Nanobody design against a fungal polysaccharide biosynthesis domain-containing protein

An arginine on a helix, with charged neighbours on one side and hydrophobic ones on another, was the most distinctive residue of this site on a fungal polysaccharide biosynthesis domain-containing protein. All structures and binding effects described here were computed, not measured in a laboratory.

Target: MHHAETYFKLISSFDASKLRLTNIDDEILKDFEENFPEIDVLHLDEKHFKTPEAKEKWRVWINKYEKRVNEFNFGSLIRTDARDDYTEQNTMFGVRMQFYAIEIARNKKGLNDAVRKQ

Starting nanobody: QVQLVESGGGLVQAGGSLRLSCAASGRTFSVAAMGWFRQAQGKEREFVATIDSIDGDTYYTNSVKGRFTISRDDATNTVYLQMNSLKPEDTAIYYCAASKSAYMSRQPRPSDYDYWGQGTQVTVSS

Co-folded model of the target and the binder:
Amino acid sequence: MHHAETYFKLISSFDASKLRLTNIDDEILKDFEENFPEIDVLHLDEKHFKTPEAKEKWRVWINKYEKRVNEFNFGSLIRTDARDDYTEQNTMFGVRMQFYAIEIARNKKGLNDAVRKQ
Amino acid sequence: QVQLVESGGGLVQAGGSLRLSCAASGRTFSVAAMGWFRQAQGKEREFVATIDSIDGDTYYTNSVKGRFTISRDDATNTVYLQMNSLKPEDTAIYYCAASKSAYMSRQPRPSDYDYWGQGTQVTVSS
Repeated sequence: MHHAETYFKLISSFDASKLRLTNIDDEILKDFEENFPEIDVLHLDEKHFKTPEAKEKWRVWINKYEKRVNEFNFGSLIRTDARDDYTEQNTMFGVRMQFYAIEIARNKKGLNDAVRKQ
Repeated sequence: QVQLVESGGGLVQAGGSLRLSCAASGRTFSVAAMGWFRQAQGKEREFVATIDSIDGDTYYTNSVKGRFTISRDDATNTVYLQMNSLKPEDTAIYYCAASKSAYMSRQPRPSDYDYWGQGTQVTVSS
């Protein structure tokens, strides 16, 4: 199953602001914004994901969801720029909780509207 | 489904070197980590080394640090274990393992891995 392809079809075809990605999207979003205010979800900067300090911060944050979100730590593909497709240049390999935090925020802010015309 | 096939095991003199390979096939883009475990005669299966697919971070059990190196070829979904300065106590069946999960415990256990190879025998003679 191609999780990224299925998700991209949904956000390009429907009003992404109405999508729910988990049972606790609102809680994830609030927690993400409180803990990662440095991250611009329109265009991700790798320094906030790949430095040793960033990785440890993410590890601690992700593990809080172990018993609350199914597949919370599975590998996941994340678009770097919300305005573009899942191309090789616009894709980062991350973790499912990072995907949820970023895409919930993108959907709430209307940032995925940029890909909706398909 | 991910299939793992190990190769490179064999008989080697103490102090020698061996390179194990593990080729992954199937739904390999769902694999977030790969690693090696080993099981000596009469002992429990123990962690040796792991490499994650996200950042290439590596972790080693203490008894192999400085002697073994894990690496990954992303193009072929193949993981290698370069084993140098081999000792008789390294004698074991070596298993390749893969997990859909990342950010696992710093002390990985067999239960943390979803897919396993058949194993390859490494025997180090004195």

Numbering runs sequentially along each chain, without an antibody scheme. The arginine was target Arg59, and the nanobody's CDR3 laid Tyr103 against it and against target Ile62 and Val95. Each round modified the current lead, initially this starting design.

Round 1. Ser53→Trp in CDR2, with Lys100→Val and Arg106→Lys in CDR3, was predicted to diminish binding. Ser53 had rested on target Phe93, Lys100 had lain along target Phe74, and Arg106 had paired with target Glu56. The variant had no reliable pose, though branched valine may have lacked the reach to cover Phe74.

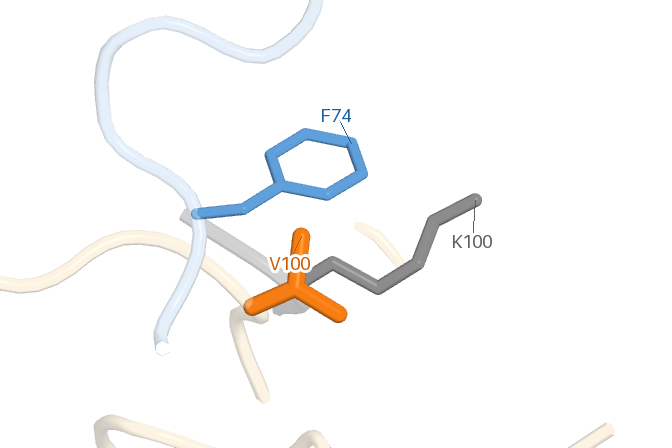
Lys100→Val beside target Phe74, with the old side chain gray, the new one orange and target residues blue. Each close-up shows one of several predicted models, with close polar atoms joined by dashes; the discussion ignores those that don't recur across predictions.

Round 2. Asp55→Glu, Lys100→Arg and Tyr103→Arg were together predicted to be severely damaging. The first two kept their charges, but the third replaced a well-packed ring with a positive group beside target Arg59. Repulsion was a plausible cause, although the complex could not be modelled confidently.

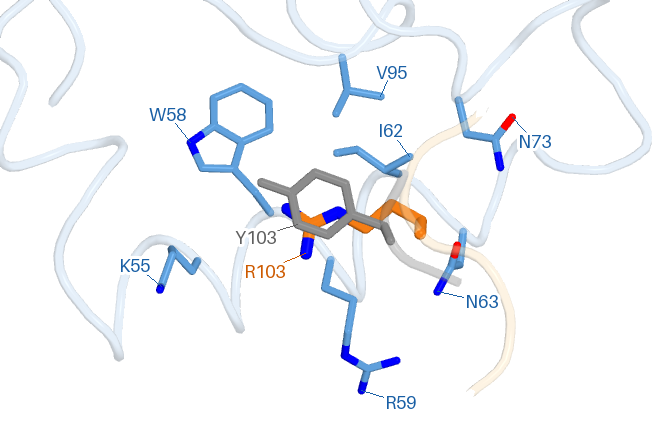
Tyr103→Arg among target Trp58, Arg59, Ile62 and Val95.

Round 3. For Ile54→Phe, Asp55→Asn and Ala102→Gly, the predicted effect was negative. Ile54 had nestled against target Phe93, Gly94 and Val95, Asp55 had formed a salt bridge with target Lys50, and Ala102's backbone had hydrogen-bonded to target Asn73. No dependable pose emerged to distinguish between added bulk, lost charge and a looser backbone.

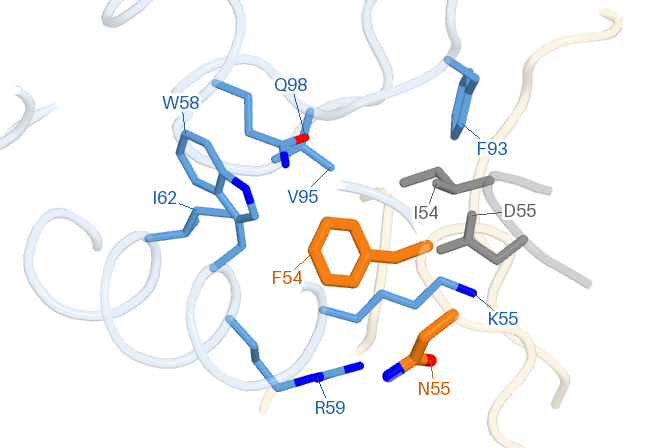
Ile54→Phe and Asp55→Asn near target Lys55, Phe93 and Val95.

Round 4. Ser101→Phe with Tyr103→Asn was predicted to destabilize the complex greatly. Ser101 had hydrogen-bonded to target Asn73, which phenylalanine's side chain could not do, and asparagine offered little of tyrosine's packing surface. Either might explain why the nanobody found no convincing position.

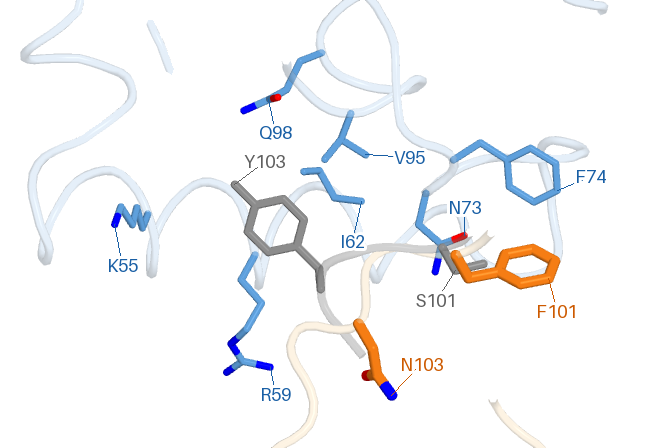
Tyr103→Asn and Ser101→Phe, overlaid on the earlier pose near target Arg59, Ile62 and Asn73.

Round 5. Val31→Thr in CDR1 and Ile54→Ala were predicted to weaken binding sharply. Val31 had only grazed target Phe93, so shrinking Ile54 on its hydrophobic patch seemed the likelier cause. The pose was too uncertain to check this.

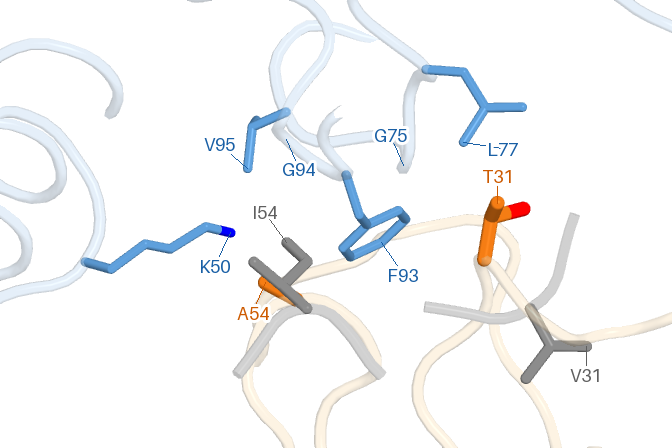
Ile54→Ala and Val31→Thr near target Phe93, Gly94 and Val95.

Round 6. Ala32→Met with Tyr103→Ile was predicted to be damaging, and gave no trustworthy pose. Ala32 of CDR1 had lightly touched target Gly75 and Phe93, where methionine may have been cramped. Isoleucine kept position 103 hydrophobic but lacked the flat ring that can lie against an arginine.

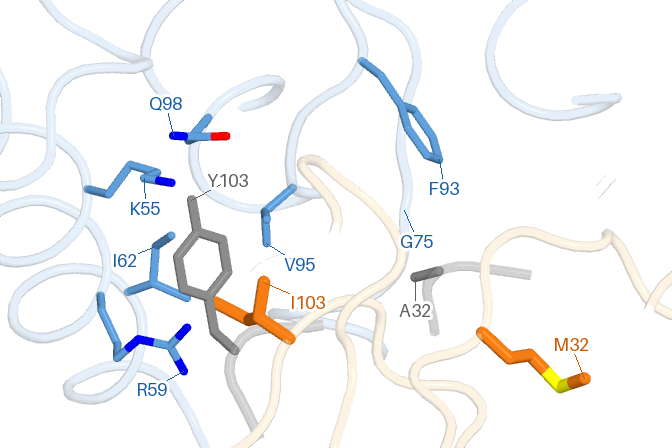
Tyr103→Ile and Ala32→Met near target Arg59, Ile62, Gly75 and Phe93.

Round 7. The combination of Val31→Ile, Tyr103→Ser and Arg106→Ser was predicted to diminish binding. The serines gave up both the ring and the charge that had paired with target Glu56. Placement was again uncertain, and relieving Arg106's like-charge approach to target Arg59 apparently did not compensate.

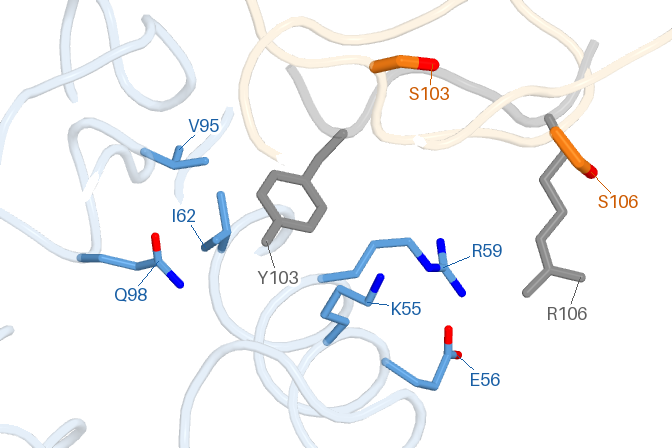
Tyr103→Ser and Arg106→Ser near target Glu56, Arg59 and Ile62.

Round 8. With Arg27→Tyr, Asp55→Glu and Ser101→Leu, the predicted effect was strongly negative. Arg27 of CDR1 had merely skimmed target Met1. No credible pose resulted, but leucine may have crowded target Asn73, or the longer glutamate may have fitted poorly by target Lys50 and Lys55.

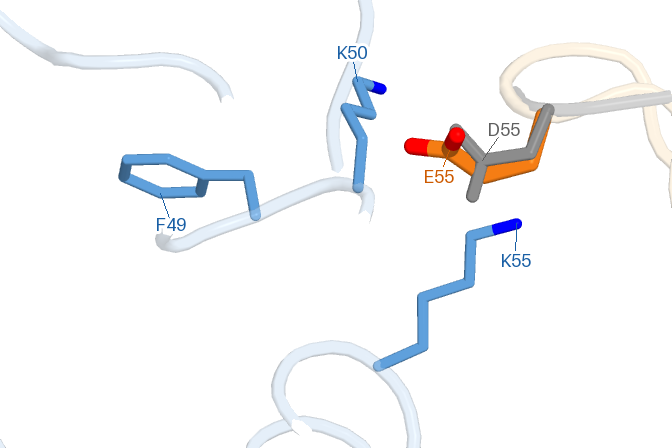
Asp55→Glu, overlaid on the earlier pose beside target Phe49, Lys50 and Lys55.

Round 9. Ala32→Leu, Ile54→Tyr and Lys100→Leu were predicted to destabilize the complex. Two side chains grew beside target Phe93, while the one on target Phe74 shortened and lost its charge. Poor shape fit was possible, but the binding mode remained unresolved.

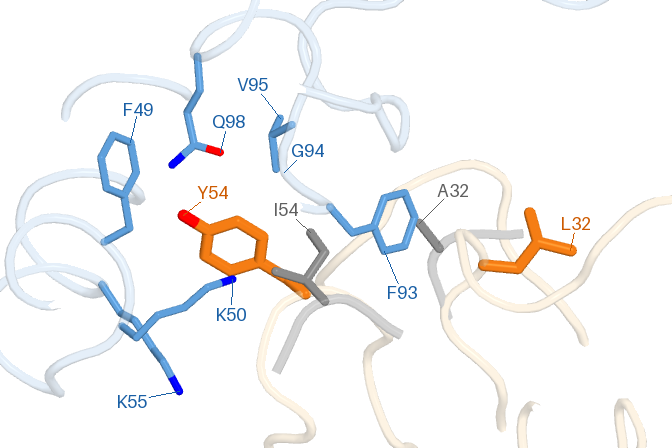
Ile54→Tyr and Ala32→Leu, overlaid on the earlier pose near target Phe93, Gly94 and Val95.

Round 10. Ala32→Tyr and Lys100→Tyr were predicted to weaken binding substantially. Both old residues had met target Gly75, Lys100 through a backbone hydrogen bond, so two rings may have overfilled that area. No reliable geometry was available, and the starting design remained the current lead.

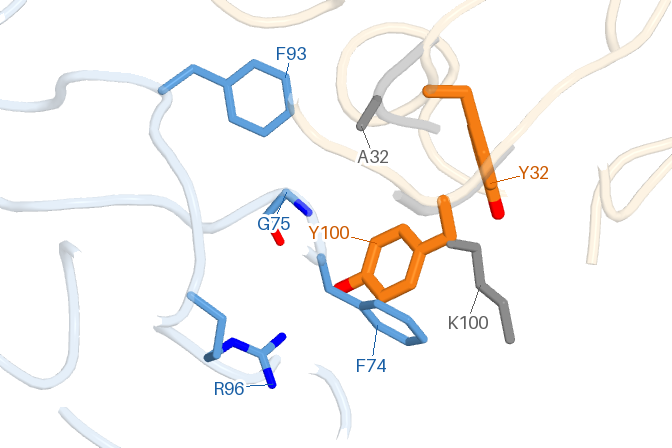
Lys100→Tyr and Ala32→Tyr, overlaid on the earlier pose near target Phe74, Gly75 and Phe93.

Round 11. Ser53→Leu alone was predicted to boost binding, and became the current lead. Leucine actually touched target Phe93 less than serine had, so its own contacts did not explain the gain. Elsewhere, Ser101 settled against target Asn73 and Met104 gained a backbone hydrogen bond to target Arg59, while Asp55 lost its bridge to target Lys50. The benefit may have come from a subtle reseating of the loops.

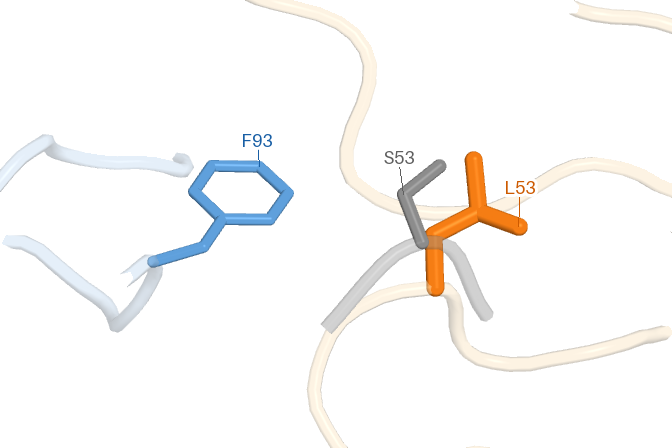
Ser53→Leu beside target Phe93.

Round 12. Ser101→Gly with Met104→Ile in CDR3 was predicted to be advantageous, and both were carried forward. Glycine surrendered the hydrogen bond to target Asn73 and only brushed it and Phe74, while Ile104 kept the backbone bond to target Arg59. Asp57 switched its salt bridge from target Lys55 to Arg59, Asp55 paired with Lys55, and Tyr103 also leaned on that lysine. Ile54 lost contacts with target Lys50 and Gly94. Glycine perhaps let the loop settle, but neither change was tested alone.

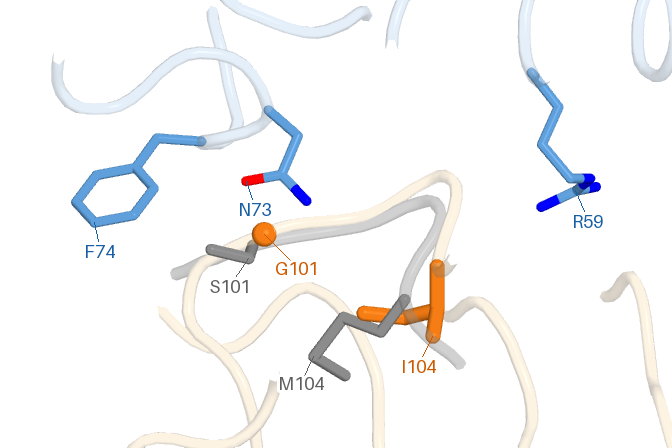
Ser101→Gly and Met104→Ile near target Arg59, Asn73 and Phe74.

Round 13. Gly101→Asp and Ser105→Asn were predicted to diminish binding. Asp101 formed a salt bridge with target Arg59 and a hydrogen bond with Asn63, but the nanobody shifted, taking residue 105 from the edge of Asn63 to faint contacts with target Pro52, Lys55 and Glu56. Lost were Asp57's bridge to Arg59, Lys100's packing against target Phe74 and Ala102's backbone-to-backbone bond with target Asn73. New contacts from Phe29, Ser30 and Ile54 apparently could not repay that.

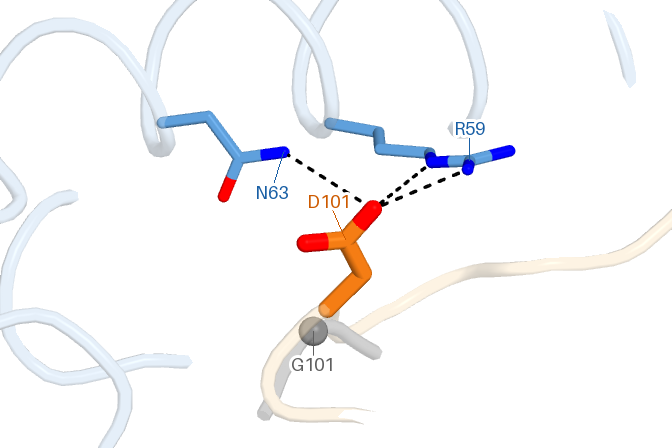
Gly101→Asp near target Arg59 and Asn63, with the old binder overlaid on the new pose.

Round 14. Asp52→Glu in CDR2 with Ser105→Arg was predicted to be tolerated, with essentially no change, so the current lead stood. Arg105 reached target Glu66 for a salt bridge, and Tyr103 hydrogen-bonded to target Gln98. However, Glu52 only grazed target Arg59, and Asp57 left that arginine for target Lys55. Gains and losses seemed to cancel.

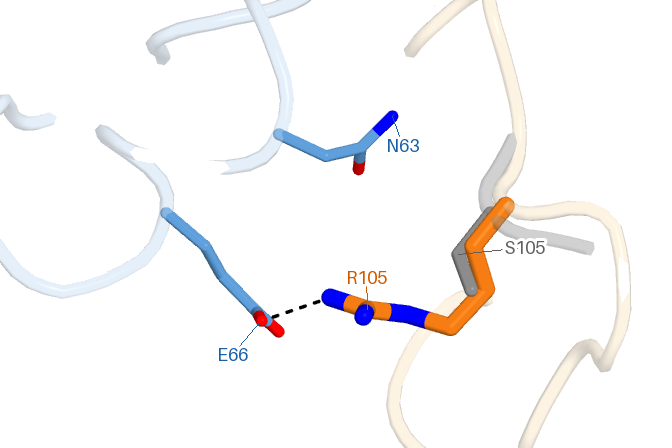
Ser105→Arg near target Asn63 and Glu66.

Round 15. Asp52→Glu, Tyr59→Asp and Ser105→Arg were predicted to strengthen binding, giving a new current lead. Arg105 again paired with target Glu66. This time Glu52 bridged to target Arg59, which Asp52 had not steadily reached, and Asp57 kept its own bridge. The only difference from round 14 was the nanobody's Tyr59→Asp, a CDR2 position with no steady target contact before or after. It presumably acted indirectly, through added negative charge or more room for Glu52.

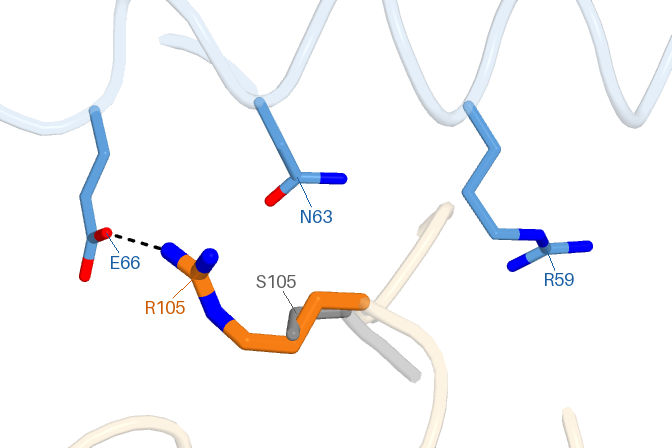
Ser105→Arg with target Arg59, Asn63 and Glu66.

Round 16. Asp57→Ile and Gly101→Gln were predicted to be highly damaging, leaving no dependable pose. Isoleucine could not maintain the salt bridge to target Arg59, and glutamine added bulk beside target Asn73 and Phe74. Both were plausible causes.

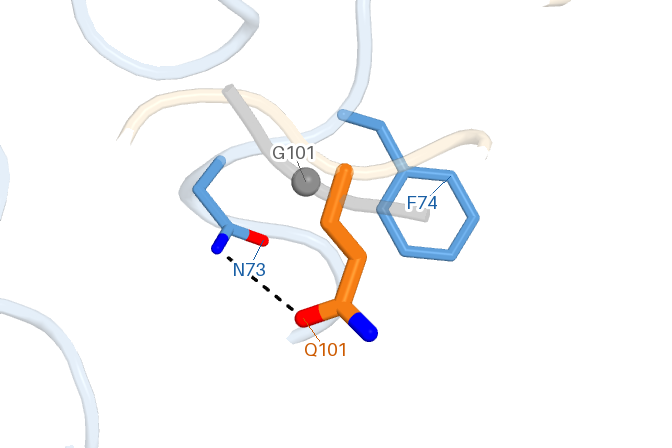
Gly101→Gln beside target Asn73 and Phe74.

The best design came from round 15 and carried Asp52→Glu, Ser53→Leu, Tyr59→Asp, Ser101→Gly, Met104→Ile and Ser105→Arg. It was predicted to bind far better than the start, with a confidently modelled interface.

Final nanobody: QVQLVESGGGLVQAGGSLRLSCAASGRTFSVAAMGWFRQAQGKEREFVATIELIDGDTDYTNSVKGRFTISRDDATNTVYLQMNSLKPEDTAIYYCAASKGAYIRRQPRPSDYDYWGQGTQVTVSS

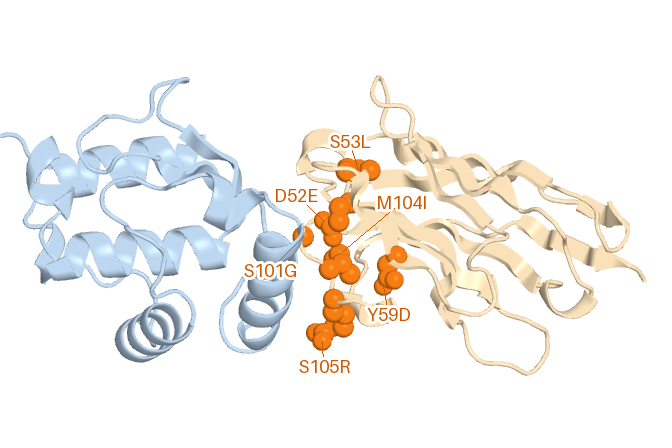
The final complex, with the target pale blue, the nanobody pale orange and side chains differing from the start as orange spheres.

Overall, the predictions favored acidic CDR2 residues facing the target's positive helix: Glu52 and Asp57 on Arg59, and Asp55 on Lys55, helped indirectly by the nanobody's Asp59. Leucine was preferred to serine at 53. In CDR3, they favored Tyr103 against target Lys55, Trp58, Arg59, Ile62 and Val95, with Arg105 and Arg106 reaching target Glu66 and Glu56. Lys100 covered target Phe74, while the backbones of Ala102 and Ile104 held target Asn73 and Arg59.

The predictions disfavored replacing Tyr103, Lys100 or Ile54, enlarging Ala32, or putting anything bigger than serine at 101. Those changes always came with others, so each warning remained an inference.